Mutating a nanobody against a BadM/Rrf2 family regulator

The target is a BadM/Rrf2 family transcriptional regulator from Thermoactinomycetaceae.

Target sequence: MNSDFSLAVHSLLLLAHHSEQMITSDVIAASACVHPVRARKILSLLCKNHYICSKEGAGGGFFLAKHATDIWLDELYQLISTGSLKPKCPKRNDDCLIGSNIEHVLEGIFSEAEKQVVKFLNGYNIADVLKLIKQEQN

Starting nanobody, numbered sequentially along the chain: QVQLVESGGGLVQPGGSLRLSCVASGFTVSDYHMNWFRQAPGKEREFVAGVLMLGGTTYYADSVKGRFTVSRDDAKNTVYLQMNSLKPEDTGVYYCKRDPTRYEPALWGQGTQVTVSS

Folding the sequences together gives this model.
């Protein structure tokens, strides 16, 4: 699993849970147990792609640019993790039936697998994930 | 073409039980998150219970936990709400909802009336 995907979702969940508050990268990094530099990298990507906004200065931080119901997991997967299922193929061997064809065949199989992952994820938005997290609080 | 049809509502005394059914047409229920909502007269619709797509994890509003059970029968393409230990405050119109996906809007049923009264 791509850990950048998990950090992006974690960041969006914190912002959705604390709606109307500014949340700093340090708070996000502490909650996700990652280094602040790594948290800032993911937050920059999310800002660039219009999922969150930032405000500089004292009292600044991040907040959602969209409602949590409009942030879909398949879209985030495509932004962050596209191709992560595909195996890296070695050099092609044109003198061998298997060696000359295996890259193309495996690419086809994993392309279909990735389509199924995307289709599954298009049923989940950030609000759905937050609801599931809250259900774990017996 | 696609639709949800609720049934099983009625008049019941406090402490009684009802089982609601939601029959889906034009799509496969296990491909979507499916929910029950209710609306009392003069109030907004409120979430009651739901079942997630595929794996079928269930979740409930606090007001119904332990009394209501949501389930899904994939062979019949139907979602059920078993309501036990009914209270007057459970009175309202119960709606079945297919949650939206990124590409498809939410779908609602017509509702079925549940009345809990002496």

All structures and binding effects here are predictions drawn from modelled interfaces, not measurements.

We begin by mutating the binder's leucine 54 to valine in CDR2 and arginine 102 to lysine in CDR3. This candidate underperforms the baseline, our starting design, in silico. In the baseline, Leu54 rests against the target's Phe120. Arg102 lies along the target's Trp72, forms salt bridges with Asp74 and Glu75, hydrogen bonds to Gln78 and pairs backbones with Asn122. Lysine keeps the charge but lacks arginine's broad guanidinium group. That may matter, but the candidate has no reliable pose, and either mutation could be responsible.

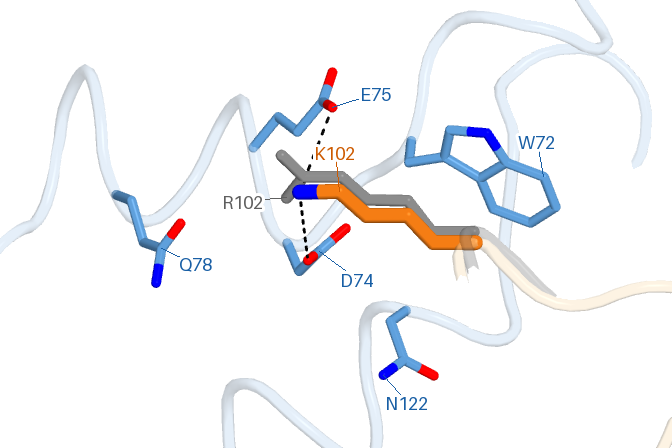
Arginine 102 to lysine near the target's Trp72, Asp74, Glu75 and Gln78, with the old side chain gray, the new one orange and target residues blue. Only one of the repeated predictions is pictured each time, with dashes for its possible hydrogen bonds; the text goes by what most predictions agree on, which may be fewer bonds.

Next, arginine 102 goes to valine and tyrosine 103 to serine, and the pair underperforms in silico. Valine cannot form salt bridges, and serine lacks the ring that Tyr103 sets against the target's Asn122. Both losses are plausible causes, though the binding geometry is too uncertain to inspect.

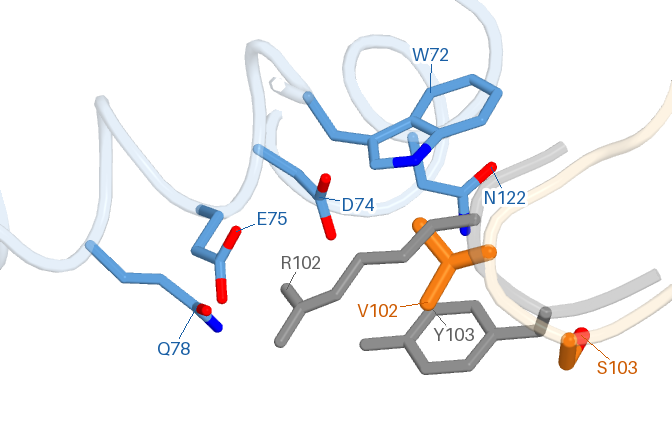
Arginine 102 to valine and tyrosine 103 to serine, overlaid on the baseline pose near the target's Asp74, Glu75 and Asn122.

Mutating proline 100 to serine and tyrosine 103 to proline also gives a candidate that underperforms in silico. Pro100 only grazes the target's Trp72 and Gly123. Since proline restricts the backbone, relocating it could reshape CDR3, but there is no dependable pose to confirm this.

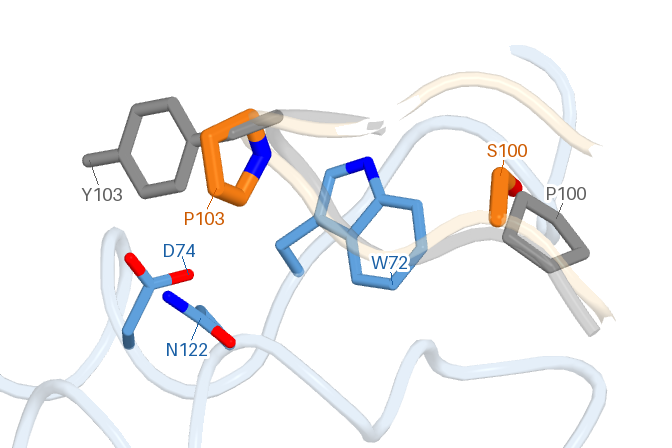
Proline 100 to serine and tyrosine 103 to proline, near the target's Trp72, Asp74 and Asn122.

With threonine 101 to valine and arginine 102 to isoleucine, the binder underperforms in silico. Thr101, which sits against the target's Gly123, loses its hydroxyl, and position 102 loses its charge. Hydrocarbon seems a poor match for this polar patch, although the candidate cannot be placed with confidence. The starting design remains the baseline.

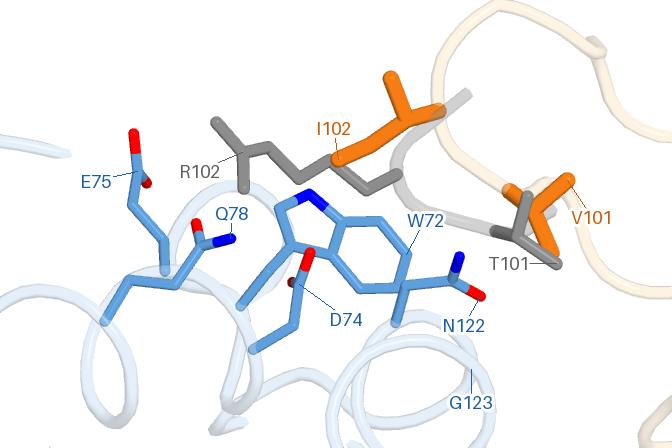
Threonine 101 to valine and arginine 102 to isoleucine, overlaid on the baseline pose near the target's Asp74, Glu75 and Gly123.

Now consider leucine 52 to phenylalanine, in CDR2. It outperforms the baseline in silico. Leucine touches only the target's Leu132, whereas the ring also reaches Asp128 and Lys131 on the same helical face, and the binder's Thr57 comes to rest on the target's Gln135. Even charged residues have hydrocarbon stems that a ring can cover, so broader packing is the likely benefit. Phe52 joins the baseline.

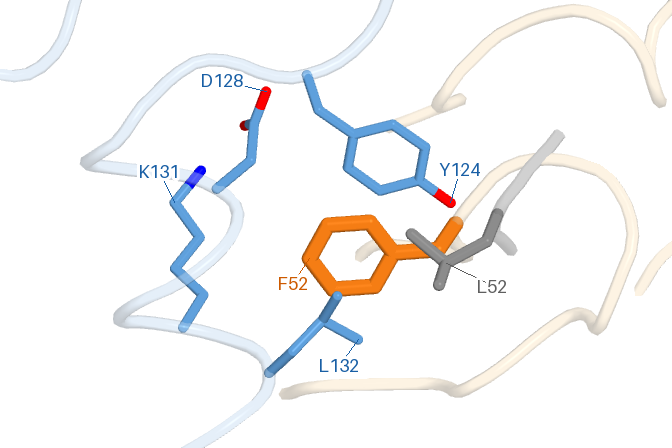
Leucine 52 to phenylalanine, beside the target's Asp128, Lys131 and Leu132.

The next candidate returns phenylalanine 52 to leucine and takes tyrosine 59 to tryptophan, also in CDR2. In silico, it underperforms. Trp59 keeps tyrosine's contacts with the target's Lys131 and Gln135 and adds Leu132. However, position 52 retreats to Leu132 alone, and the binder's Thr57 loses Leu132 and Gln135. The larger ring at 59 apparently cannot make up for the one removed at 52.

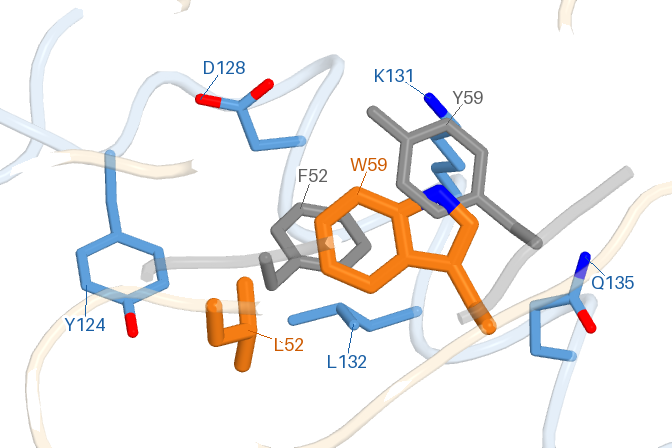
Phenylalanine 52 to leucine and tyrosine 59 to tryptophan, near the target's Lys131, Leu132 and Gln135.

Leucine 54 to isoleucine, together with tyrosine 59 to valine, outperforms the baseline in silico. Position 54 shifts from the target's Phe120 to Tyr124, where it packs and makes a hydrogen bond through its backbone. Val59 still meets the target's Lys131 and Gln135. The backbone of the binder's Thr58 now bonds to Gln135, while Thr57 loses touch with it. These branched side chains may let CDR2 settle more closely, but their contributions cannot be separated. Both are carried forward.

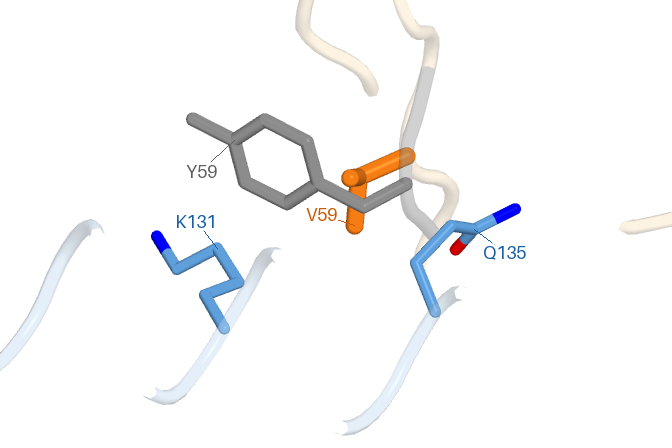
Tyrosine 59 to valine, beside the target's Lys131 and Gln135.

When phenylalanine 52 goes to aspartate and tyrosine 103 to arginine, the candidate underperforms in silico by a wide margin. Aspartate would replace a packing ring with a negative charge close to the target's Asp128, and arginine would alter the contact with its Asn122. No trustworthy pose emerges, so repulsion at 52 is only a hypothesis.

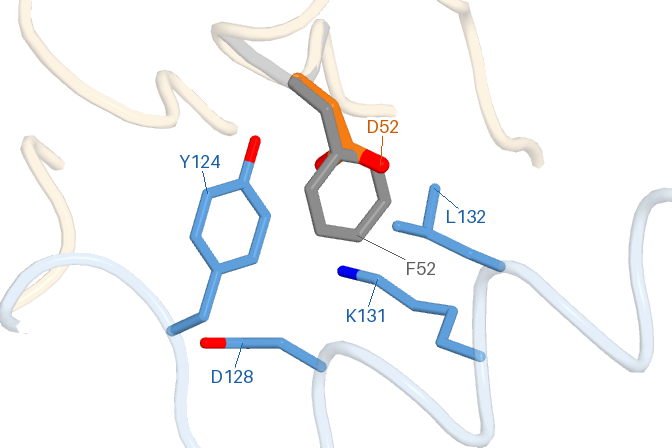
Phenylalanine 52 to aspartate, near the target's Asp128, Lys131 and Leu132.

Combining phenylalanine 52 to tyrosine with arginine 102 to tryptophan greatly underperforms in silico. Tyrosine adds just a hydroxyl, while tryptophan removes the charge facing the target's Asp74 and Glu75. The latter is the more drastic change, but the pose is unresolved and we cannot judge Tyr52 separately.

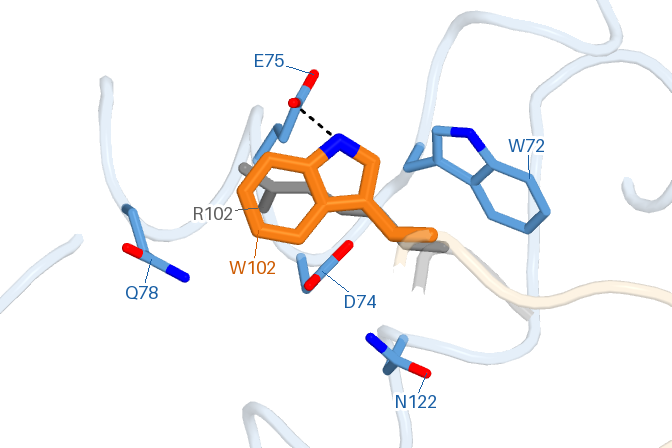
Arginine 102 to tryptophan, near the target's Trp72, Asp74 and Glu75.

Take methionine 53 to proline, in CDR2, with valine 59 back to tyrosine. This candidate heavily underperforms in silico. Met53 spans the target's Phe120, Gly123 and Tyr124, of which proline keeps only Tyr124. Tyr59 has the same partners as valine, but the binder's Thr58 loses its backbone bond to the target's Gln135. Since earlier baselines accommodate Tyr59, the short, rigid proline is the likelier culprit.

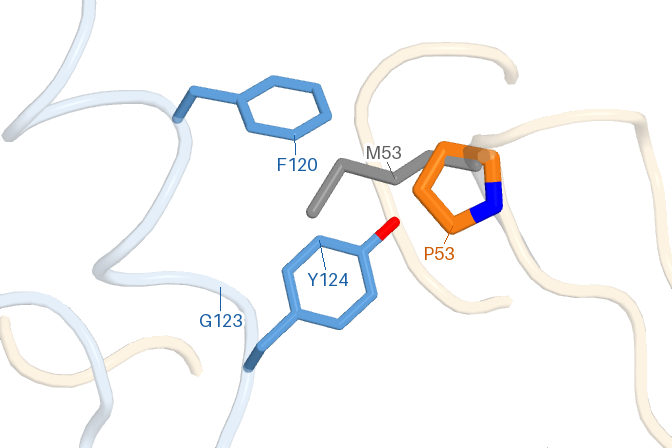
Methionine 53 to proline, near the target's Phe120, Gly123 and Tyr124.

Histidine 33 to aspartate, in CDR1, paired with phenylalanine 52 to methionine, likewise underperforms severely in silico. His33 hydrogen bonds to the backbone of the target's Gly123 and leans on Tyr124. Aspartate's side chain normally cannot donate a hydrogen bond, and methionine gives up the flat ring at 52. Either could hurt, and the modelled placement is too doubtful to say more.

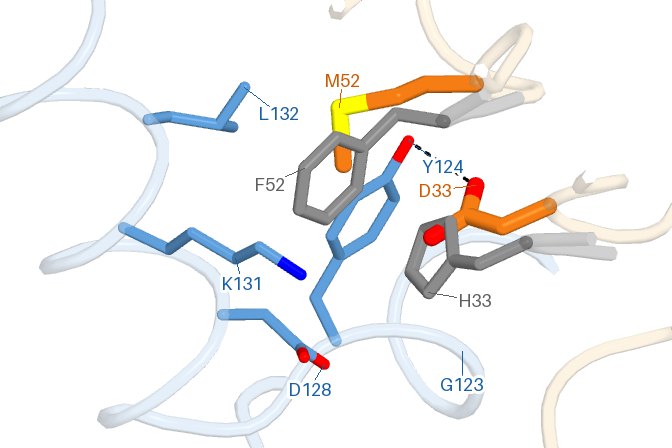
Histidine 33 to aspartate and phenylalanine 52 to methionine, near the target's Gly123, Tyr124 and Leu132.

Threonine 101 to valine, made alone, strongly underperforms in silico. In this baseline Thr101 touches the target's Asn122 and Gly123. Valine keeps only Gly123, and the binder's Tyr103 also slips off Asn122. The two side chains are nearly the same shape, which points to a role for the hydroxyl, perhaps in organizing CDR3. The contact changes alone hardly explain so large a drop.

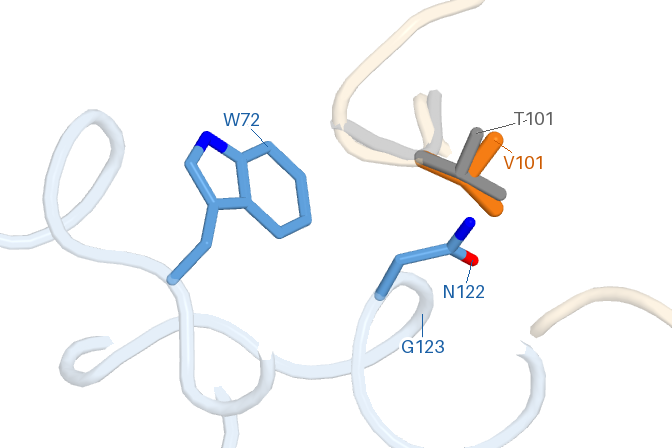
Threonine 101 to valine, near the target's Trp72, Asn122 and Gly123.

Within CDR2, isoleucine 54 to glutamine with threonine 57 to tyrosine roughly matches the baseline in silico. Gln54 gives up the packing and backbone bond at the target's Tyr124 and turns to Phe120. Tyr57 stays on the target's Leu132, and the binder's Phe52 gains Tyr124. Gains and losses may cancel, and the baseline stands.

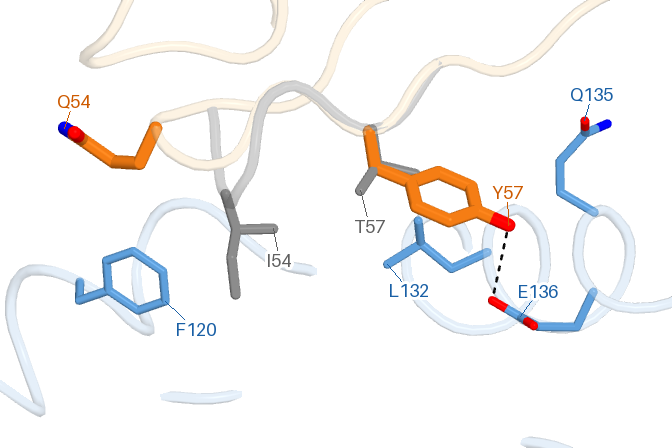
Isoleucine 54 to glutamine and threonine 57 to tyrosine, with the baseline overlaid on the new pose near the target's Phe120, Leu132 and Gln135.

Isoleucine 54 to tyrosine with threonine 57 to isoleucine also performs about level in silico and is not adopted. Again position 54 trades the target's Tyr124 for Phe120, position 57 keeps Leu132, and Phe52 picks up Tyr124. The binder's Thr101 loses the target's Asn122, so losing that contact need not be costly in itself. Positions 54 and 57 appear to tolerate quite different side chains.

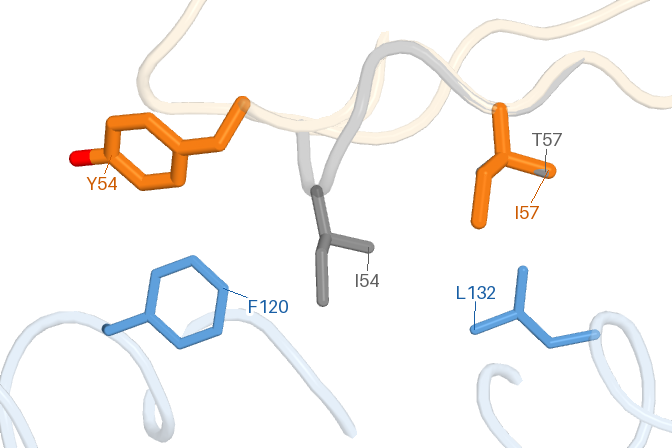
Isoleucine 54 to tyrosine and threonine 57 to isoleucine, with the baseline overlaid on the new pose near the target's Phe120 and Leu132.

The single mutation phenylalanine 52 to asparagine underperforms in silico by a large amount. The small amide only brushes the target's Leu132 and no longer packs against Asp128 or Lys131. Nearby, the binder's Met53, Ile54 and Thr57 lose the target's Gly123, Tyr124 and Leu132, respectively. A bulky hydrophobic residue at 52 seems to seat the whole loop.

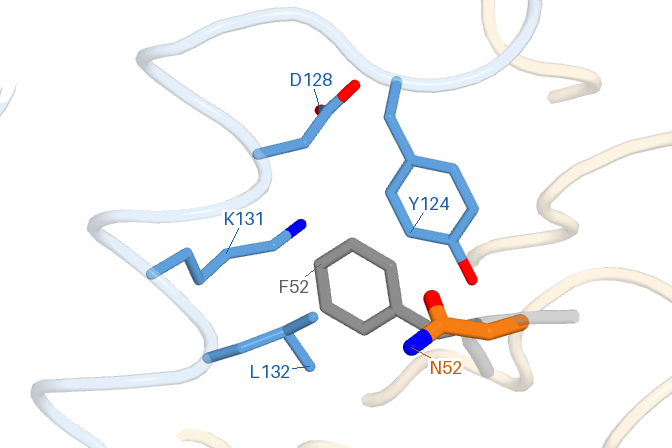
Phenylalanine 52 to asparagine, beside the target's Asp128, Lys131 and Leu132.

Changing only arginine 102 to tyrosine gives a candidate that badly underperforms in silico. Tyrosine preserves the packing against the target's Trp72, Asp74, Glu75 and Asn122, keeps the backbone bond to Asn122, and even hydrogen bonds to Glu75. What disappears is the salt bridging to Asp74 and Glu75. We can infer that filling this site is not enough without the positive charge.

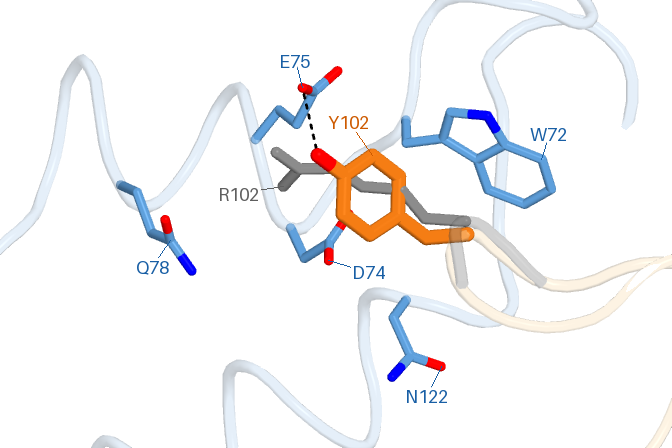
Arginine 102 to tyrosine, near the target's Trp72, Asp74, Glu75 and Asn122.

Now histidine 33 goes to asparagine and methionine 53 to threonine. The result outperforms the baseline in silico. Asn33 retains histidine's contacts with the target's Gly123 and Tyr124 and adds a hydrogen bond to Tyr124. Thr53 keeps the target's Phe120 and swaps packing on Gly123 and Tyr124 for side-chain and backbone hydrogen bonds to Tyr124. The binder's Phe52 gains Tyr124 and Pro100 settles against the target's Trp72, although Thr58 loses its bond to Gln135. The polar network around Tyr124 probably explains the gain, and both mutations enter the baseline.

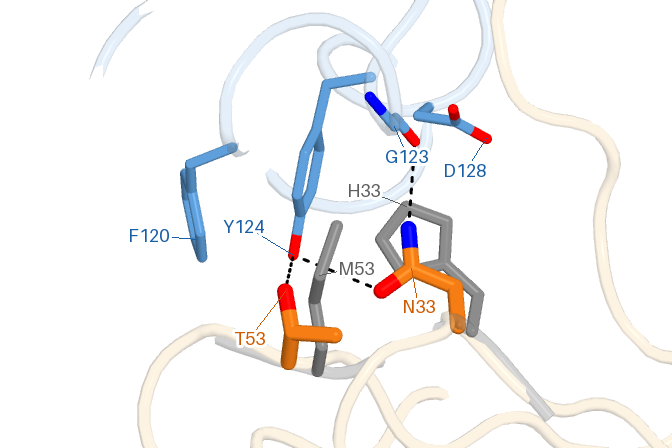
Histidine 33 to asparagine and methionine 53 to threonine, near the target's Phe120, Gly123 and Tyr124.

Threonine 53 to valine underperforms this baseline in silico. Valine still meets the target's Phe120, but the hydrogen bonds to Tyr124 vanish. The binder's Ile54 also loses Phe120, and Thr58 regaining its bond to the target's Gln135 does not compensate. With shape nearly unchanged, the hydroxyl looks like threonine's useful feature. Thr53 stays.

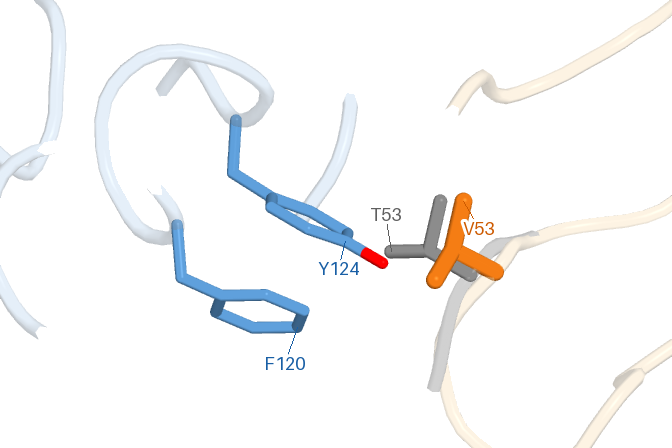
Threonine 53 to valine, beside the target's Phe120 and Tyr124.

The best design overall carries Asn33, Phe52, Thr53, Ile54 and Val59. It far outperforms the start in silico, with moderate confidence in its predicted interface.

Final sequence: QVQLVESGGGLVQPGGSLRLSCVASGFTVSDYNMNWFRQAPGKEREFVAGVFTIGGTTVYADSVKGRFTVSRDDAKNTVYLQMNSLKPEDTGVYYCKRDPTRYEPALWGQGTQVTVSS

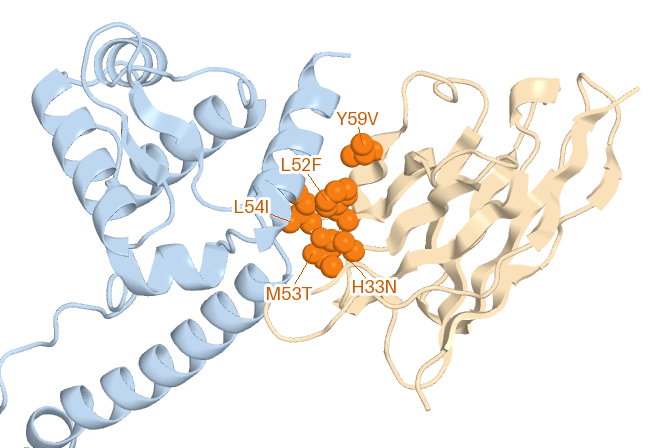
The final complex, with the target pale blue, the binder pale orange and side chains that differ from the start as orange spheres.

What does this target want? The predictions favor arginine at binder position 102, facing the target's Asp74 and Glu75, and phenylalanine at 52, covering its Tyr124, Asp128, Lys131 and Leu132. They favor compact hydrogen-bonding side chains around the target's Tyr124, namely threonine at 53 and asparagine at 33, though the latter is tested only in combination. Threonine is also preferred at 101, beside the target's Asn122 and Gly123. Positions 54 and 57 look permissive, and valine suffices at 59.

The predictions argue against neutral residues at 102, small polar residues at 52, valine in place of threonine at 53 or 101, and probably proline at 53. Even lysine at 102 has no support, and every candidate replacing the binder's Tyr103 underperforms in silico, though these mutations always come paired with another.